# Side-chain swaps in a minibinder against tobacco pathogenesis-related protein 1C

The target was the SCP domain of pathogenesis-related protein 1C from Nicotiana tabacum.

Target sequence: LDAHNTARADVGVEPLTWDDQVAAYAQNYASQLAADCNLVHSHGQYGENLAWGSGDFLTAAKAVEMWVNEKQYYAHDSNTCAQGQVCGHYTQVVWRNSVRVGCARVQCNNGGYIVSCNY

Starting binder: SNEQELTIIIFNAHGEPQTIRLPVVDGRVDAERIKEKFRAIEDERFDEVRDRIIEAAERVRSVRDLINAAQRVAEELREESPDRSFNFVLLLQN

Folding the sequences together gives this model.
């Protein structure tokens, strides 16, 4: 939560609040993916950022850091992303219309970890 | 068909990253594209992880396959040289 709200404060966007129901959704879906270590969006009712990391390297904070690092490629004035780059994780983190967030970190079958955040 | 972009970030033991992006169509990845992207890594500090993934890529057909290969390669390299391990982070964008 703090990493999200630090990034949002940097661009003048209202902070997110944690939502236990959204977090339960993230936990349930990440647990489904963990069964065979897949990375596939749920396409549910929430915005969704997903990450997988090898071993125990990927913490929830690290996942948010990786998503926020896309800001270096993003131009706010034009709402564009540098050619050949990806910005959609960052824009989800700082999306002004998002109010709530819930995340989960689940160890997957191969020993790595999935982090899911839903908005 | 649904086309997405997969971002692969490789960290060495010093926390220095190397980033690769691959197209994904309906959860599938192209082994030749994987080899192409990894061969383009010129930083010699990533030579061993690059070569291991290129070798594994022949058996990779999906994002799931790539995740399992990355985990296996990370485990192998950590076992061989704990001080020179690599870690992977994979991000998927719609």
């Amino acid at each position: 939560l703090d990493a999200h709200n630090t990034a949002r404060a940097d661009v003048g966007v209202e902070p997110l609040t944690w939502d236990d129901q959204v977090a339960a959704y993230a936990q349930n879906y990440a647990s489904q993916l963990a069964a065979d270590c897949n990375l596939v969006h749920s396409h549910g009712q929430y915005g969704e950022n997903l990450a997988w990391g090898s071993g125990d390297f990927l913490t929830a904070a690290k996942a948010v850091e990786m998503w926020v690092n896309e800001k270096q490629y993003y131009a706010h004035d034009s709402n564009t992303c540098a050619q050949g780059q990806v910005c959609g994780h960052y824009t989800q983190v700082v999306w002004r219309n998002s109010v709530r967030v819930g995340c989960a970190r689940v160890q997957c079958n191969n020993g790595g970890y999935i982090v899911s955040c839903n908005y | 068909s649904n086309e997405q972009e997969l971002t692969i970030i490789i960290f060495n033991a010093h926390g220095e990253p190397q980033t690769i992006r691959l197209p994904v169509v309906d959860g599938r990845v192209d082994a030749e594209r994987i080899k192409e992207k990894f061969r383009a890594i010129e930083d010699e500090r990533f030579d061993e992880v690059r070569d291991r993934i290129i070798e594994a890529a022949e058996r990779v057909r999906s994002v799931r396959d790539l995740i399992n290969a990355a985990q296996r390669v990370a485990e192998e390299l950590r076992e061989e040289s704990p001080d020179r391990s690599f870690n992977f982070v994979l991000l998927l964008q719609n």

All structures and outcomes below were computed, and none was confirmed by experiment.

## Glutamine 71 to threonine

Gln71, on the binder's third helix, lay against target Trp52 and Asn110 and hydrogen-bonded to the backbones of Gly55 and Asn110. With threonine there, the predicted interaction kept the strength of the parent, here the starting design. Thr71 still bonded to Asn110 but no longer reached Trp52 or Gly55, suggesting that those two contacts were dispensable. The swap was dropped.

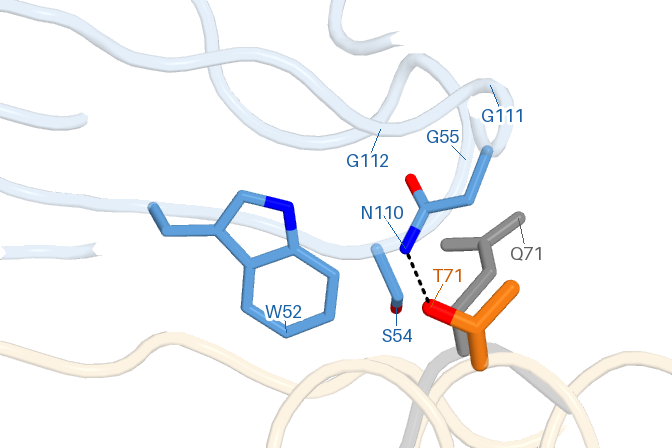
Glutamine 71 (gray) to threonine (orange), with target residues including Trp52, Gly55 and Asn110 in blue. Only one of the repeated predictions is pictured each time, with dashes for its possible hydrogen bonds; a bond that most other predictions lack is treated as absent in the text.

## Glycine 27 to glutamine

Gly27 sat in a binder loop without any lasting target contact. Glutamine was modelled in its place and appeared to enhance binding slightly. Gln27 reached target Val40, while the binder's terminal Asn94 gained hydrogen bonds to target Asn49 and the Glu48 backbone. Either change may have helped, and this mutant became the parent.

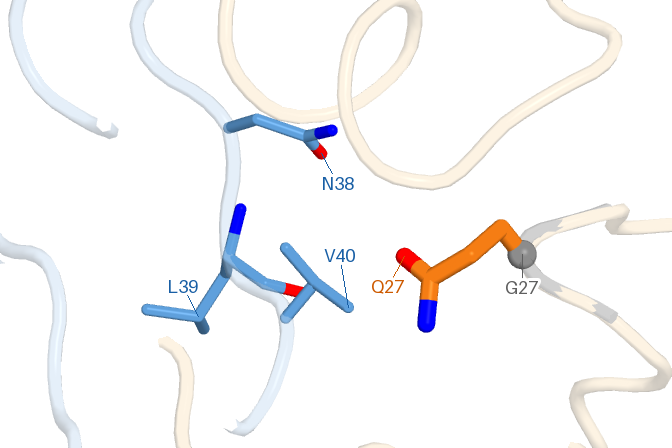
Glycine 27 to glutamine, beside target Asn38, Leu39 and Val40.

## Glutamine 71 to glutamate

This swap put a charge where binder Gln71 met target Trp52, Gly55 and Asn110. Set against the parent, the mutant was slightly superior in predicted binding, and replaced it. Glu71, similar in shape, kept the packing and the Gly55 bond but lost the bond to the Asn110 backbone. The gain may have arisen elsewhere, as binder Arg64, Asn87 and Leu92 picked up contacts with target Asn38, Ser54 and Val40, respectively.

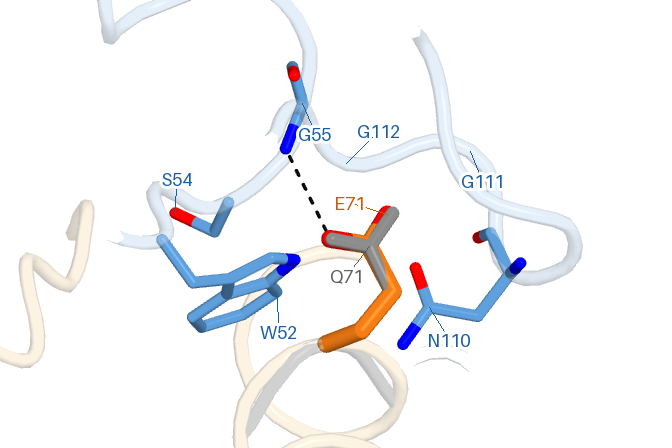
Glutamine 71 to glutamate, near target Trp52, Gly55 and Asn110.

## Asparagine 87 to histidine

Asn87, on the binder's third strand, hydrogen-bonded to target Ser54 and touched Phe57. The effect of histidine on computed binding was neutral, so the parent stayed. His87 kept only the Phe57 contact, implying that the Ser54 bond mattered little.

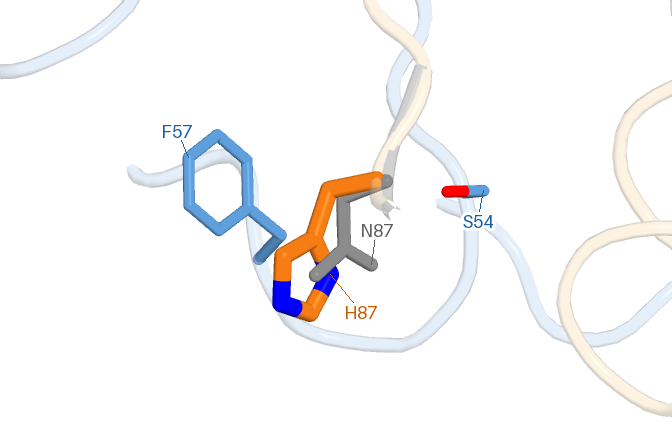
Asparagine 87 to histidine, with target Ser54 and Phe57.

## Arginine 64 to leucine and leucine 92 to tyrosine

Binder Arg64, on the third helix, formed a salt bridge with target Asp36 and touched Asn38. Leu92, on the third strand, nestled against target Leu39, Val40 and His41. In the prediction, the double mutant performed far worse than the parent and was discarded.

Leu64 stayed in contact but could not pair with the charge. Tyr92 gave up Val40 and added a backbone bond to target Leu50. The lost salt bridge or the bulkier ring could each have been costly, and neither swap was tried alone.

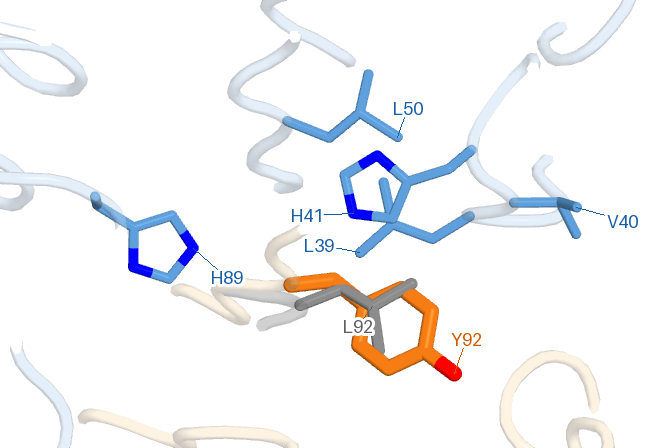
Leucine 92 to tyrosine, among target Leu39, Val40, His41, Leu50 and His89.

## Glutamate 71 to glutamine and leucine 90 to tyrosine

Binder Glu71 and Leu90 both leaned on target Trp52, and Leu90 also paired with its backbone. The modelled mutant behaved as a binder equivalent to the parent and was not kept. Gln71 regained its bond to target Asn110, and Tyr90 preserved both Trp52 interactions. Position 90 probably had room for a ring.

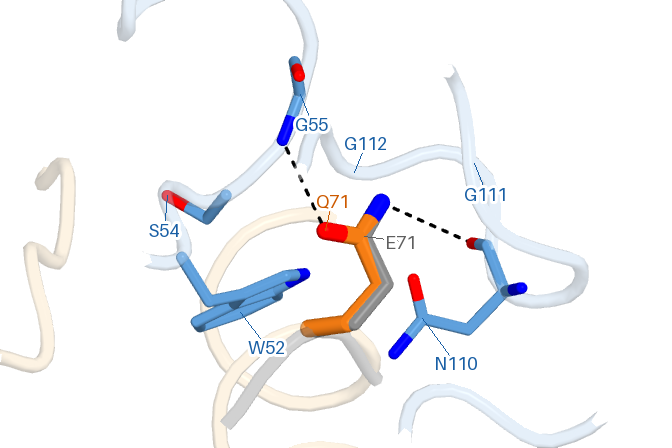
Glutamate 71 to glutamine, beside target Trp52, Gly55 and Asn110.

## Proline 17 to serine

Pro17, on the binder's second strand, made no consistent contact with the target. With serine, the predicted interaction held the parent's strength. Ser17 also stayed off the target, which probably explained the indifference, and the parent was retained.

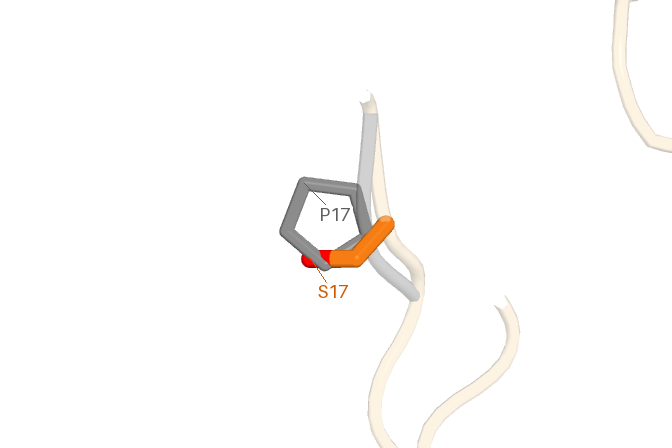
Proline 17 to serine, with no target residue near enough to draw.

## Glutamate 71 to glutamine and asparagine 87 to proline

Binder Glu71 bonded to the backbone of target Gly55, and binder Asn87 to neighbouring Ser54. Modelled together, the swaps appeared to impair binding severely, and both were dropped.

Pro87 touched target Phe57 but lost the Ser54 bond, Gln71 shifted toward target Cys37, and binder Gln27 left target Val40. Proline lacks a backbone NH and might have distorted the strand, although this mutant could not separate the two swaps.

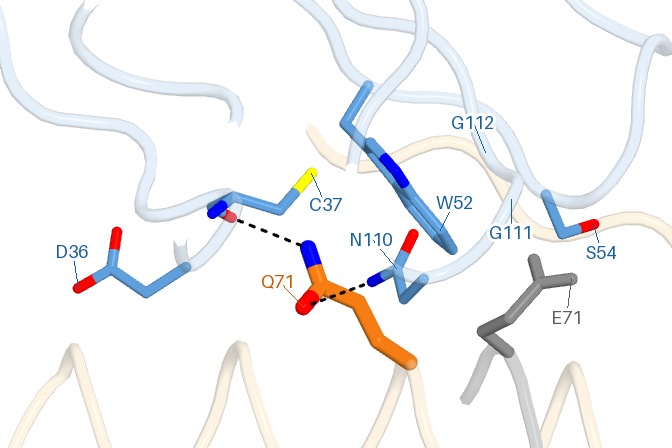
Glutamate 71 to glutamine, with target Cys37, Trp52, Ser54 and Asn110.

## Glutamine 27 to tryptophan and leucine 91 to valine

Binder Gln27 touched target Val40, while Leu91, on the third strand, rested against target Ala51, Met66 and Trp67. Compared with the parent, the mutant's predicted binding was inferior, and it was set aside. Trp27 still met Val40, but Val91 reached only target His89, and binder Leu92 lost its hold on target Leu39 and Val40. Valine may have been too short for that hydrophobic patch, though tryptophan could not be excluded as the cause.

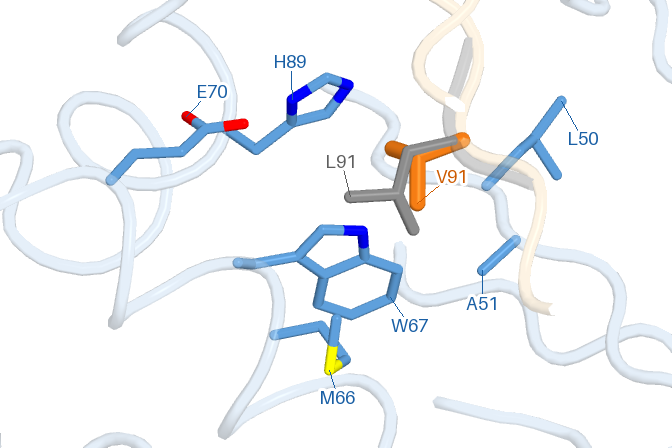
Leucine 91 to valine, facing target Ala51, Met66, Trp67 and His89.

## Glutamate 5 to leucine and proline 17 to serine

Glu5, on the binder's first strand, lay against target Val86, whereas Pro17 was outside the interface. The pair's effect on predicted binding was an improvement, and both were carried forward. Leu5 touched the same valine, and Ser17 still had no partner. Since serine alone had been neutral, leucine probably supplied the gain by offering a nonpolar neighbour hydrocarbon in place of charge.

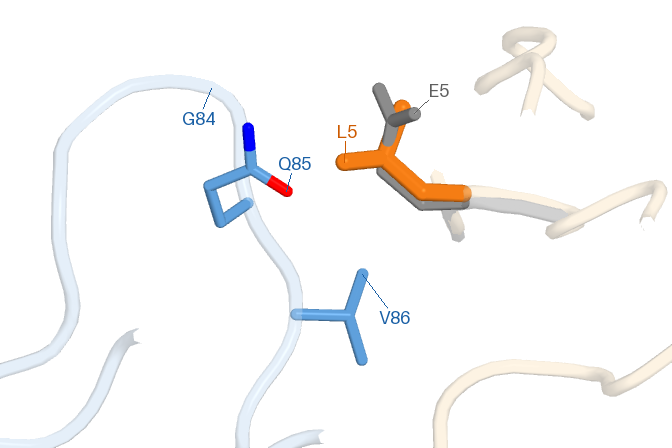
Glutamate 5 to leucine, beside target Gly84, Gln85 and Val86.

## Glutamate 71 to glutamine

Binder Glu71, still contacting target Trp52, Gly55 and Asn110, was now reverted alone. The modelled mutant performed on par with the parent, so glutamate stayed. Gln71 restored the Asn110 backbone bond and changed no other contact. Glutamate's earlier advantage thus looked marginal, and proline 87 became the likelier cause of the loss seen when it accompanied this reversion.

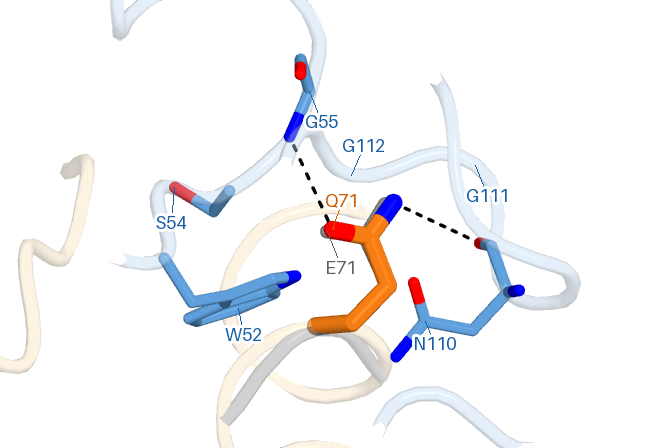
Glutamate 71 to glutamine, near target Trp52, Gly55 and Asn110.

## Asparagine 94 to glutamine

Binder Asn94 touched target His41 and hydrogen-bonded to Asn49 and the backbones of Glu48 and Gly88. The glutamine mutant behaved as a slightly compromised binder in the prediction and was dropped. Gln94 held His41 and Glu48 but lost Asn49 and Gly88, presumably because the extra methylene displaced the amide.

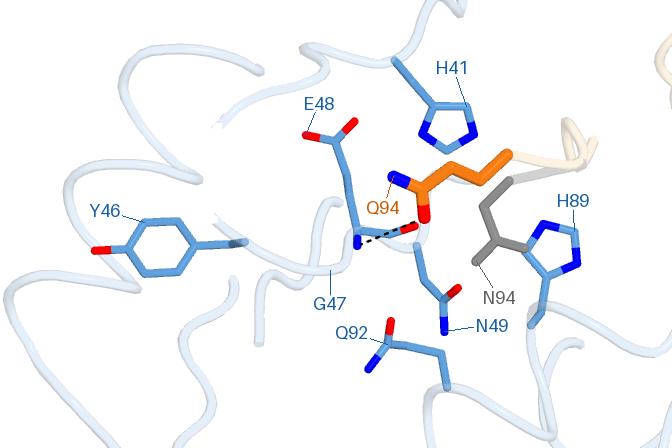
Asparagine 94 to glutamine, with target His41, Glu48 and Asn49.

## Glutamine 93 to aspartate

Binder Gln93 engaged target His41 through its backbone alone. With aspartate, the computed interaction lost strength against the parent, which was retained. Asp93 kept that bond, but its neighbours suffered: Leu92 lost its bond to His41, and Asn94 its packing there. A short, charged side chain may have unsettled the tail, though its own contacts did not explain the loss.

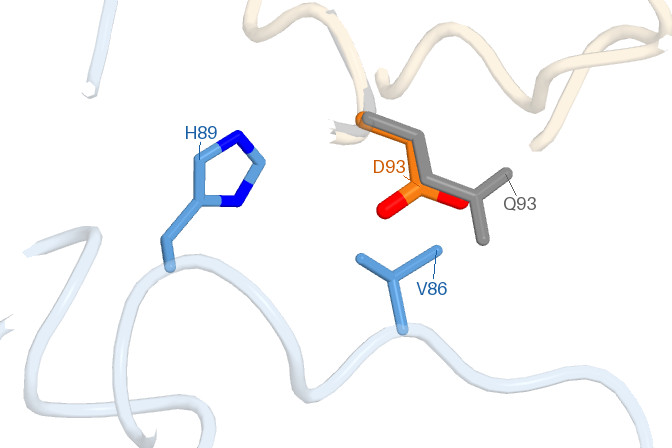
Glutamine 93 to aspartate, near target Val86 and His89.

## Glutamine 27 to valine

Binder Gln27 had target Val40 as its only partner. Valine was modelled there and appeared to leave binding unaffected, so glutamine stayed. Val27 made no lasting contact, while binder Leu92 regained Val40. The loop's contact therefore seemed replaceable.

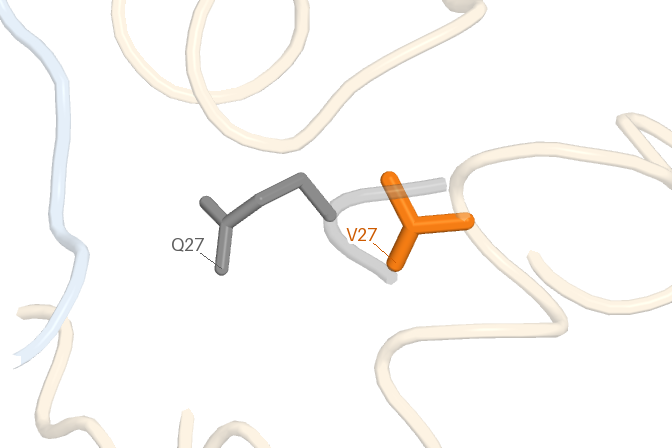
Glutamine 27 to valine, with the old binder laid onto the new pose and no target residue near enough to draw.

## Asparagine 68 to histidine and asparagine 94 to leucine

Binder Asn68, on the third helix, hydrogen-bonded to target Asn110, and binder Asn94 to target Glu48, Asn49 and Gly88. Set against the parent, the mutant was far inferior in predicted binding and was discarded. His68 turned to the backbones of target Asp36 and Cys37, and Leu94 engaged only target His41. Both asparagines' hydrogen bonds had gone, so either swap could have been responsible.

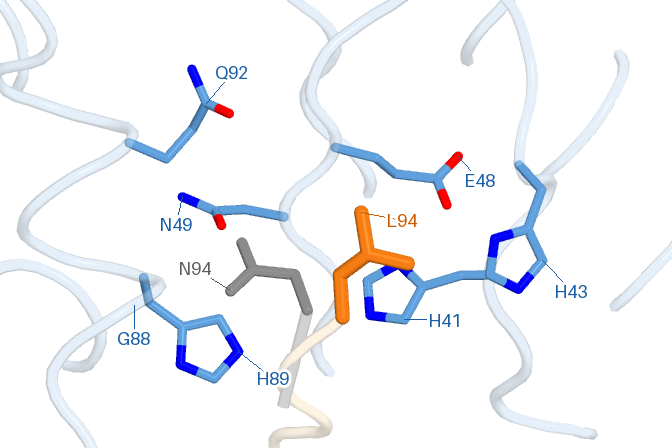
Asparagine 94 to leucine, among target His41, Glu48, Asn49 and Gly88.

## The final design and what the target wants

The best design carried glutamate 5 to leucine, proline 17 to serine, glycine 27 to glutamine and glutamine 71 to glutamate. Its predicted binding was far better than the starting design's, and its interface was modelled with confidence.

Final binder: SNEQLLTIIIFNAHGESQTIRLPVVDQRVDAERIKEKFRAIEDERFDEVRDRIIEAAERVRSVRDLINAAERVAEELREESPDRSFNFVLLLQN

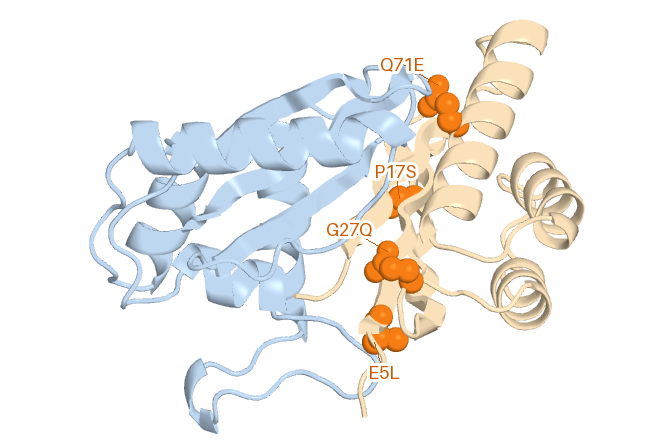
The final complex, with the target pale blue, the binder pale orange and side chains that differ from the start as orange spheres.

The predictions favored a binder strand that paired with the backbones of target Ser54 and Trp52 through Phe88 and Leu90. Around it, binder Phe11, Ile67, Val89 and Leu91 covered a hydrophobic surface including target Trp52, Phe57 and Met66. Leucine at binder position 5, against target Val86, gave the clearest gain.

At the polar edges, they favored the binder's short amide at 94 for target Glu48, Asn49 and Gly88. On the weaker evidence of double mutants, they also favored keeping Arg64 opposite target Asp36, Asn68 opposite target Asn110, and leucines at 91 and 92.

Binder positions 17, 27 and 71 were fairly permissive, and histidine at 87 and tyrosine at 90 were tolerated. The predictions argued against aspartate at 93, mildly against a longer amide at 94, and probably against proline at 87, just ahead of the paired backbone.